Engineer: The target is the ribonuclease VapC from the Terrabacteria group: MIYFDTSALVKLVCEEPETKALRAWMDERPTAGRATSSLARVELIRAVRHEGDAAIRLASMILVELDNVTMTFDLLDTAGALPFQLKSLDAIHLTSAMRFRGDLEAFVTYDRRLATAAHDAGLPVAAPA

The starting design is a 63-residue minibinder: SGLVSEEELEEFREDLELVEAHLEMAEENNDGSEDSEEIVEFFAEMAEDMREDLEFLEELAKS

Folding the sequences together gives this model.
């Protein structure tokens, strides 16, 4: 299982310096499941809205191919108790990825604070570039 | 346009209701300790962010 936060998904919607490396890295792992948070849609659309409706439609197409980790009471309890200094929505990404801990091949993020917290939580952090 | 479906809006409203229930419970359990106050702040921040997100999604659904 590969988990993507919003910073990683933005690079798939918008052509950025890391985009080519990220796509190549994903192409090397064609059978791995791909997941994100149920909150990723609104976060991604807000992040790319200024690129226009075509970017929003591309974001929607990308998200259809991902499994969404459902927000549950237990997930929120875990997120609220994390020992990290994170924004609440980043804590949701970390906790959602922790659901796959035994099957998690990578936690893909380009956010430095979230990457540090994920590494300290024992997740296999990746930022292909 | 079809940028956001009514089903997607309803799913987000349900997620927000869950966060608001956690905030209410955190407020009821707040005993003044640093830990209990930090939990209230966490869910209060999250609920505020998601309320702004809901407004954004509602505007997209109208366009």
């Amino acid at each position: 299982m590969i988990y993507f936060d919003t910073s990683a998904l933005v690079k798939l919607v918008c052509e950025e310096p890391e985009t080519k490396a990220l796509r190549a890295w994903m192409d090397e792992r064609p059978t791995a499941g791909r997941a994100t948070s149920s909150l990723a849609r609104v976060e991604l659309i807000r992040a790319v809205r200024h690129e226009g409706d075509a970017a929003i439609r591309l974001a929607s197409m990308i998200l259809v191919e991902l499994d969404n980790v459902t927000m549950t009471f237990d997930l929120l309890d875990t997120a609220g108790a994390l020992p990290f200094q994170l924004k609440s929505l980043d804590a949701i990404h970390l906790t959602s990825a922790m659901r796959f801990r035994g099957d998690l091949e990578a936690f893909v993020t380009y956010d430095r604070r979230l990457a540090t917290a994920a590494h300290d939580a024992g997740l296999p952090v990746a930022a292909p570039a | 346009s079809g940028l956001v479906s009514e089903e997607e809006l309803e799913e987000f409203r349900e997620d927000l209701e869950l966060v608001e229930a956690h905030l209410e419970m955190a407020e009821e359990n707040n005993d003044g300790s640093e830990d209990s106050e930090e939990i209230v702040e966490f869910f209060a921040e999250m609920a505020e962010d998601m309320r702004e997100d809901l407004e954004f999604l509602e505007e997209l659904a109208k366009s």

How does it sit?

Analyst: Two helices lie against the target. The binder's Leu18, His22, Phe43 and Met46 cover a largely hydrophobic patch around target Met71, Phe73 and Leu76. Further along helix 2, binder Asp53 and Phe56 meet the target helix bearing Val42 and Arg46. All structures and binding outcomes here are computed predictions, not measurements.

Engineer: What does F12R+L57P do?

Analyst: Predicted affinity falls sharply. Binder Phe12 packs against target Leu39 and Val42, and binder Leu57 also meets Val42, but the mutant cannot be placed reliably. A charge on a hydrophobic surface and a proline within helix 2 are both plausible causes. We keep the start as the working design until a mutant beats it.

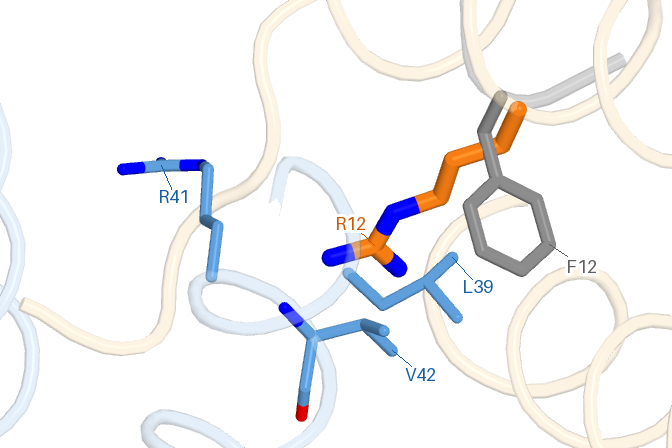
F12R, overlaid on the earlier pose, near target Leu39, Arg41 and Val42, with the old side chain gray, the new orange and target residues blue. Each close-up shows one of several predicted models, with close polar atoms joined by dashes; the discussion ignores those that don't recur across predictions.

Engineer: And M46A+L57W?

Analyst: It is expected to be a weaker binder. Binder Met46 reaches target Met71, Leu76, Ser88, Leu89 and Ile92, whereas alanine only grazes Ser88 and Leu89, probably leaving a gap. The tryptophan trades target Val42 for Arg41 and Ile45, and may also contribute.

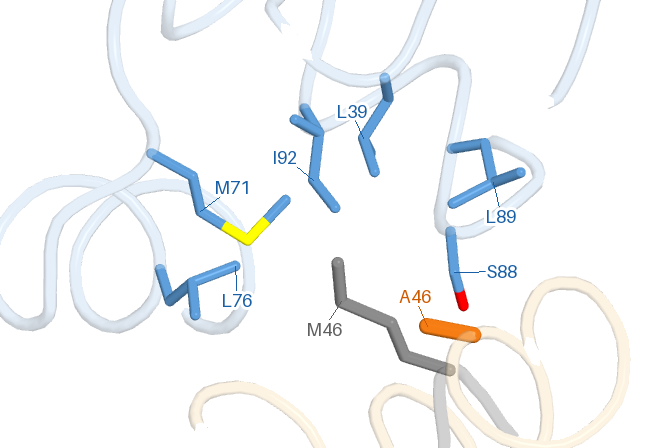
M46A among target Met71, Leu76, Ser88, Leu89 and Ile92.

Engineer: What about E24A+M46F?

Analyst: Predicted affinity rises, and this becomes the working design. Binder Phe46 keeps methionine's partners and adds target Leu39, so the rigid ring may fill the space better. Binder position 24 has no lasting contact before or after, though alanine could stabilize helix 1, and the two effects are not separated.

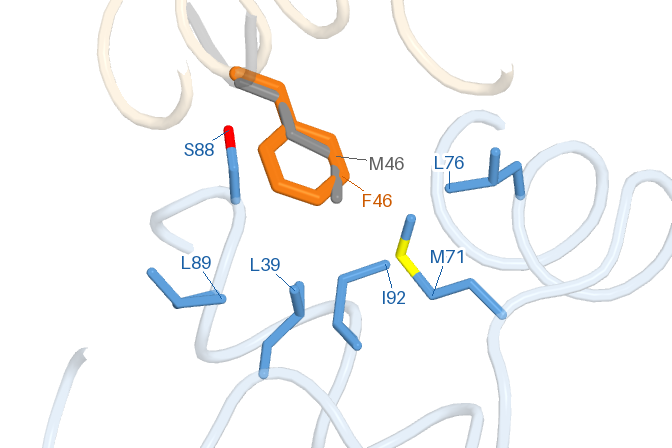
M46F among target Leu39, Met71, Leu76, Ser88 and Ile92.

Engineer: How does V19I+E45Y compare?

Analyst: It is inferior by the score. Isoleucine touches target Leu76 as valine does, and tyrosine, like glutamate, only brushes target Ser88. However, binder Phe46 loses target Met71 and Leu76, suggesting that the added bulk disturbs nearby packing.

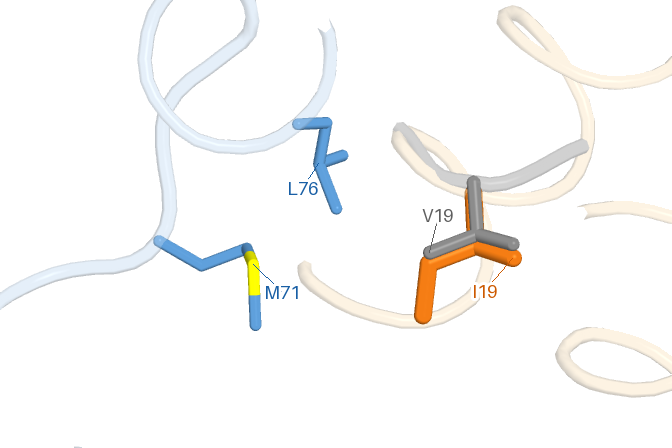
V19I beside target Met71 and Leu76.

Engineer: What happens with V4I+L60R?

Analyst: Predicted affinity decreases greatly. In the binder's opening loop, Ile4 packs more fully against target Arg41, while Arg60 on helix 2 exchanges a faint contact with target Ile45 for faint ones with target Asp53 and Ile56. Binder Glu52 loses its backbone hydrogen bond to target Arg46, but these changes hardly explain so large a drop.

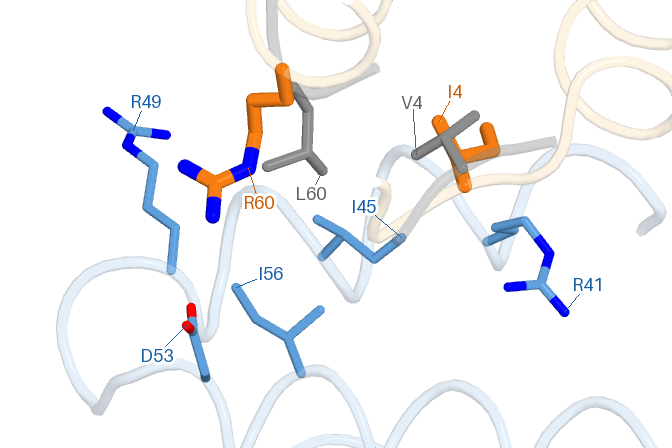
L60R and V4I with target Arg41, Ile45, Asp53 and Ile56.

Engineer: And F43I+F56R?

Analyst: This is expected to be a far weaker binder, and it has no dependable pose. It removes two binder rings: Phe43, on target Leu76 and Gly80, and Phe56, on target Ile45, Arg46 and Arg49. Those arginines could also repel the new one.

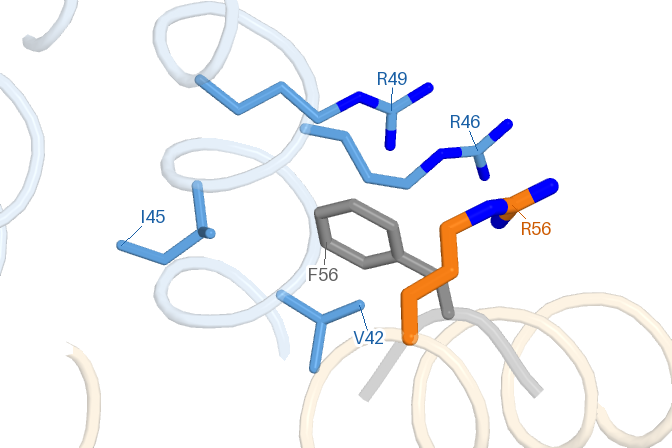
F56R near target Val42, Ile45, Arg46 and Arg49.

Engineer: What does E45A+D53E give?

Analyst: A large fall in predicted affinity. Binder position 45 still skims target Ser88, and binder Glu53 retains the packing on target Val42 and the salt bridge to Arg46. The neighboring backbone hydrogen bond to that arginine disappears, so the longer side chain may shift the local geometry.

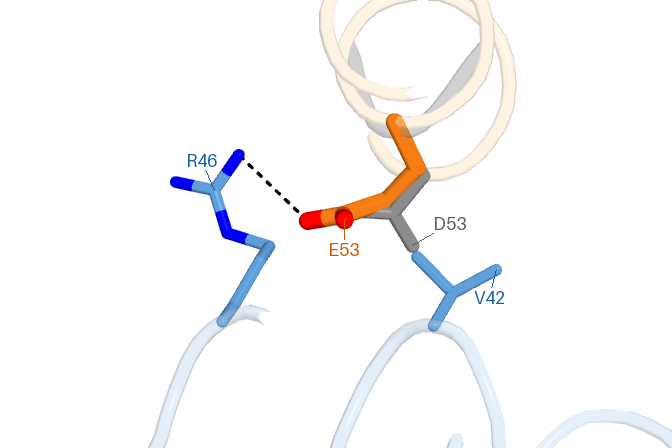
D53E beside target Val42 and Arg46.

Engineer: How about D15Q+H22Y?

Analyst: The pair is expected to enhance affinity, and both mutations join the working design. On helix 1, Asp15 hydrogen-bonds to target Ser38, whereas the longer Gln15 reaches the backbone of target Met71. Binder Tyr22 gives up histidine's bond to the target Phe73 backbone, but keeps the one to target Asp77 and packs against that residue as well as Phe73 and Leu76. Either mutation could supply the gain.

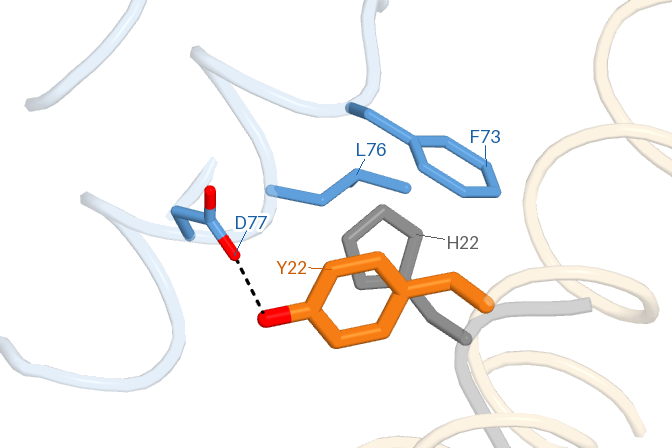
H22Y beside target Phe73, Leu76 and Asp77.

Engineer: And L18F+N29A?

Analyst: Predicted affinity decreases. Binder position 29 has no stable contact either way, and Phe18 keeps leucine's target partners: Met71, Thr72, Phe73 and Leu76. Yet binder Gln15 loses its hydrogen bond and binder Ala21 leaves target Phe73, as though the ring nudges helix 1 aside.

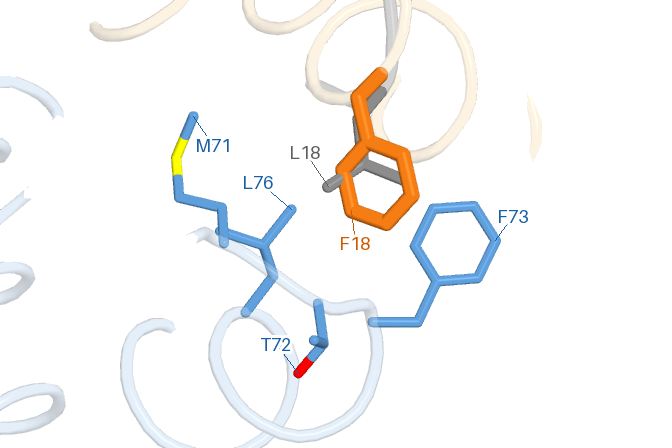
L18F against target Met71, Thr72, Phe73 and Leu76.

Engineer: What of L18T+F43W?

Analyst: That mutant is inferior by the score. Of leucine's target partners, the small, polar threonine retains only Phe73, probably leaving the patch underfilled. Binder Trp43 meets target Leu76 and Gly80 just as phenylalanine does.

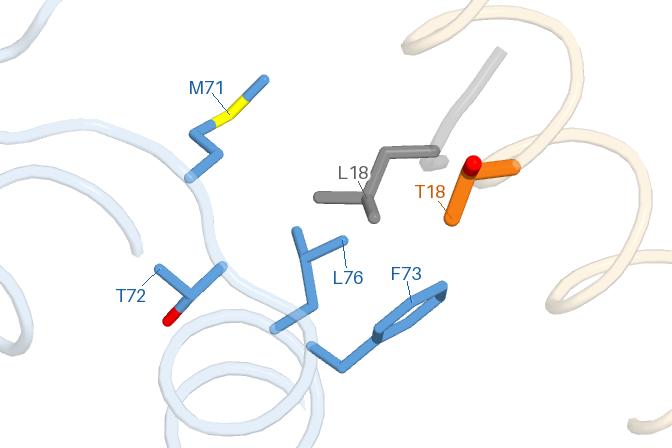
L18T near target Met71, Thr72, Phe73 and Leu76.

Engineer: How does Y22F+F56W fare?

Analyst: Predicted affinity falls steeply. Lacking the hydroxyl, binder Phe22 keeps its packing but loses the hydrogen bond to target Asp77. Binder Trp56 still covers target Val42, Ile45, Arg46 and Arg49, but binder Glu52 loses its backbone bond to Arg46. Either missing bond could matter.

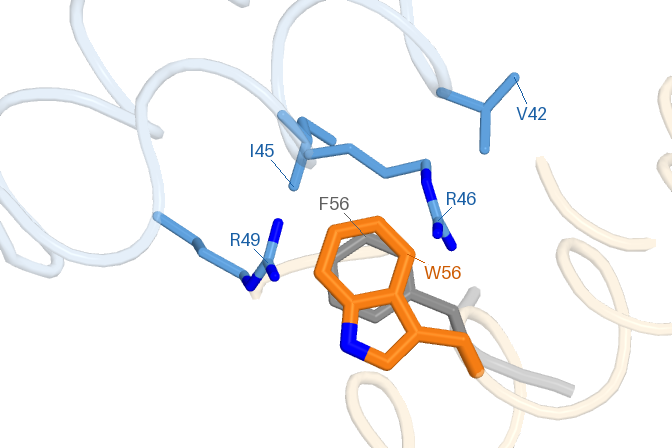
F56W against target Val42, Ile45, Arg46 and Arg49.

Engineer: And L18R+D53S?

Analyst: It is expected to reduce affinity greatly. Binder Arg18 bonds to the target Met71 backbone in place of binder Gln15, and gives up packing on target Met71 and Leu76. Binder Ser53 offers target Arg46 a hydrogen bond instead of a salt bridge. Both hydrophobic cover and charge pairing appear to suffer.

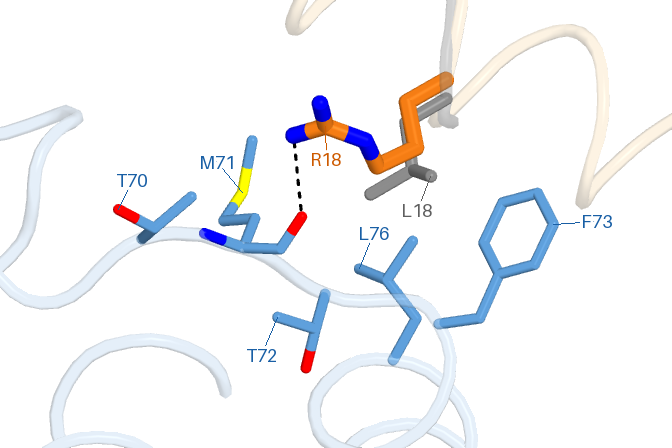
L18R near target Met71, Thr72, Phe73 and Leu76.

Engineer: What about M25W+F42T?

Analyst: A weaker binder is expected. Binder Met25 rests against target Phe73, which tryptophan scarcely reaches despite its size. Binder Phe42 lies on target Ser88 and Ala91, while threonine only brushes Ser88. Thinner packing at both sites is a likely explanation.

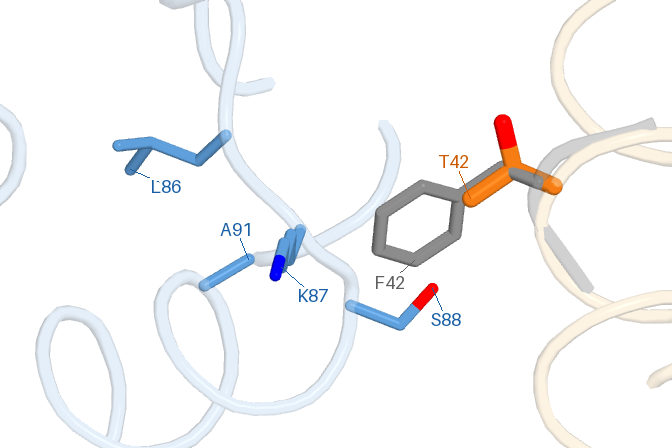
F42T near target Leu86, Lys87, Ser88 and Ala91.

Engineer: What comes of A21P+E52D?

Analyst: It is far inferior by the score. Binder Asp52 preserves the backbone bond to target Arg46. Proline loses alanine's contact with target Phe73, and binder Gln15 loses its hydrogen bond. Having no backbone amide hydrogen, proline may distort helix 1.

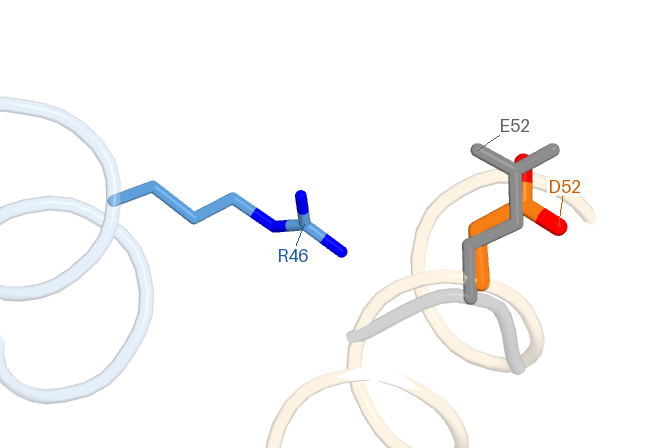
E52D beside target Arg46.

Engineer: And L18F+E52M?

Analyst: Predicted affinity falls. Binder Phe18 again keeps leucine's partners while Gln15 loses its bond to target Met71 and Ala21 loses target Phe73. The repetition supports the idea that the ring crowds its neighbors. Binder Met52 also drops the backbone bond to target Arg46, so the cost may be shared.

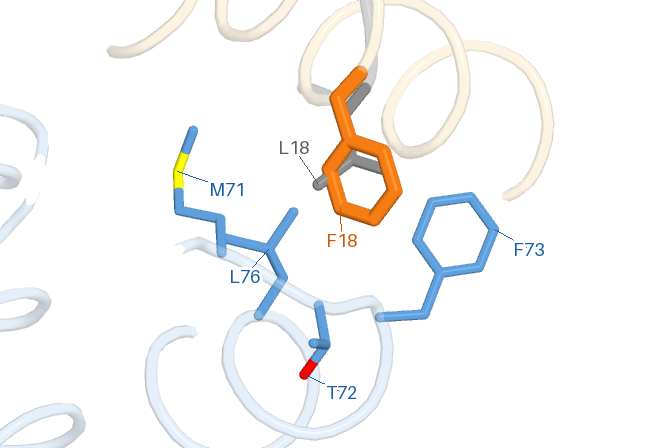
L18F with target Met71, Thr72, Phe73 and Leu76.

Engineer: How about M25I+D53I?

Analyst: There is a large decrease in predicted affinity. Binder Ile25 still meets target Phe73. Binder Ile53 packs against target Val42 and Arg46 but cannot form a salt bridge. Removing aspartate relieves a close approach to the like-charged target Glu43, apparently without making up for the losses.

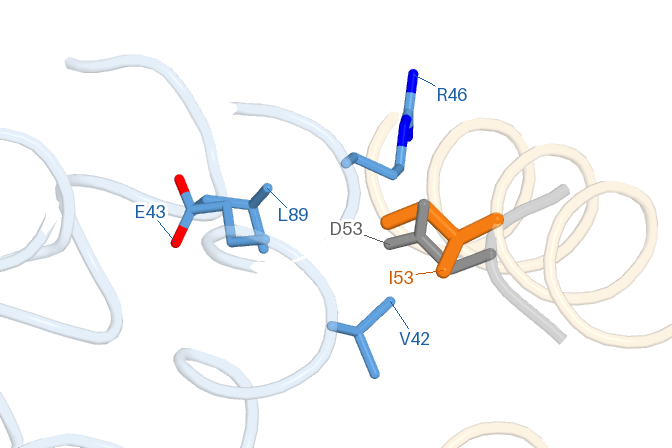
D53I near target Val42, Glu43, Arg46 and Leu89.

Engineer: What does I39N+F56E do?

Analyst: It is expected to reduce affinity. Binder position 39 just grazes target Gly80 in either form. Binder Glu56 gains a salt bridge to target Arg49 but loses the ring's contacts with target Val42 and Ile45, suggesting that charge does not replace hydrophobic cover here.

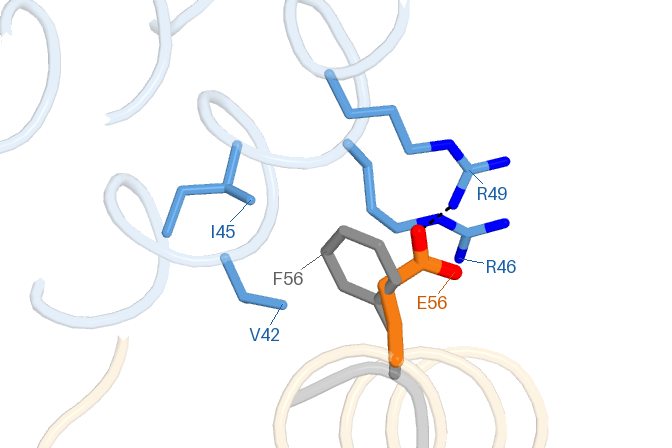
F56E near target Val42, Ile45, Arg46 and Arg49.

Engineer: And Q15M+F56D?

Analyst: The mutant is inferior by the score. Binder Met15 packs against target Ser38, Leu39 and Met71 but lacks glutamine's hydrogen bond. Binder Asp56 forms salt bridges with target Arg46 and Arg49 while giving up all the ring's packing. Either trade may be unfavorable.

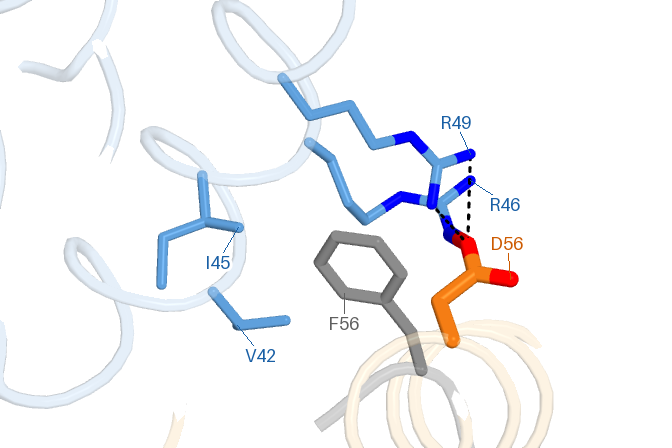
F56D near target Val42, Ile45, Arg46 and Arg49.

Engineer: What happens with V19N+L57V?

Analyst: Predicted affinity decreases sharply, and no reliable placement emerges. In the working design, binder Val19 touches target Met71 and binder Leu57 touches target Val42. Polar asparagine and shorter valine may fit these spots poorly, and neither is a strong helix former.

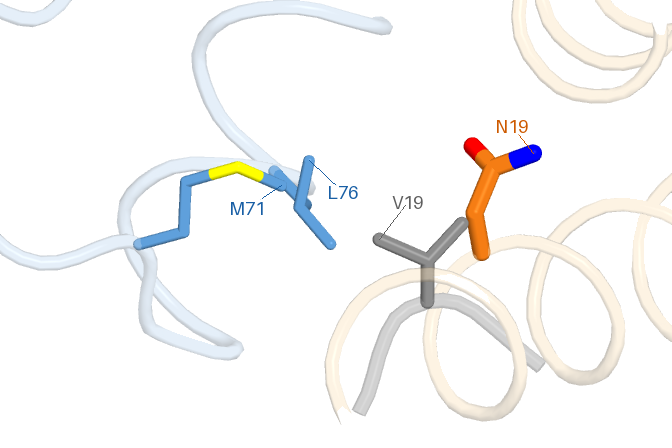
V19N near target Met71 and Leu76.

Engineer: Which design is best overall?

Analyst: The one carrying D15Q+H22Y+E24A+M46F. It has a confidently predicted interface and is expected to be a much stronger binder than the start: SGLVSEEELEEFREQLELVEAYLAMAEENNDGSEDSEEIVEFFAEFAEDMREDLEFLEELAKS

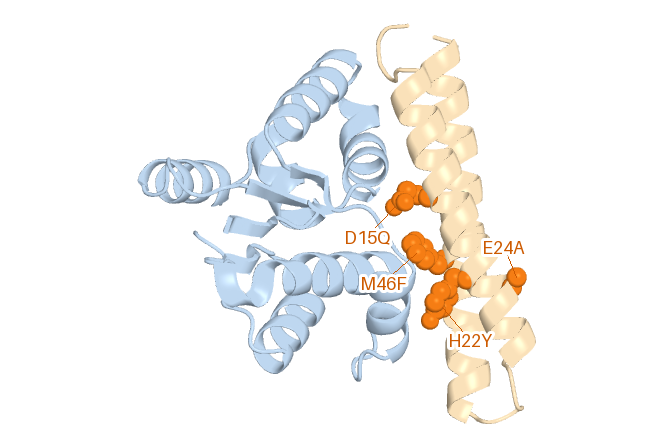
The final complex, with the target pale blue, the binder pale orange and side chains that differ from the start as orange spheres.

Engineer: So what does this target want from a binder?

Analyst: Since the mutations come in pairs, preferences at single positions are inferences. The predictions favor well-fitted hydrophobic cover over target Leu39, Met71, Phe73 and Leu76, from binder Leu18, Phe43 and Phe46, with Phe42 alongside on target Ser88 and Ala91. At the rim they favor hydrogen-bond donors: binder Gln15 for the target Met71 backbone and binder Tyr22 for target Asp77.

Around target Val42 and Arg46, they favor a short acid at binder position 53 and hydrophobic side chains at 12, 56 and 57, with phenylalanine preferred at 56 despite the nearby arginines. They disfavor proline in either helix, small replacements for the packing residues, charges at 12, 18 or 56, and extra bulk that costs a neighbor its hydrogen bond.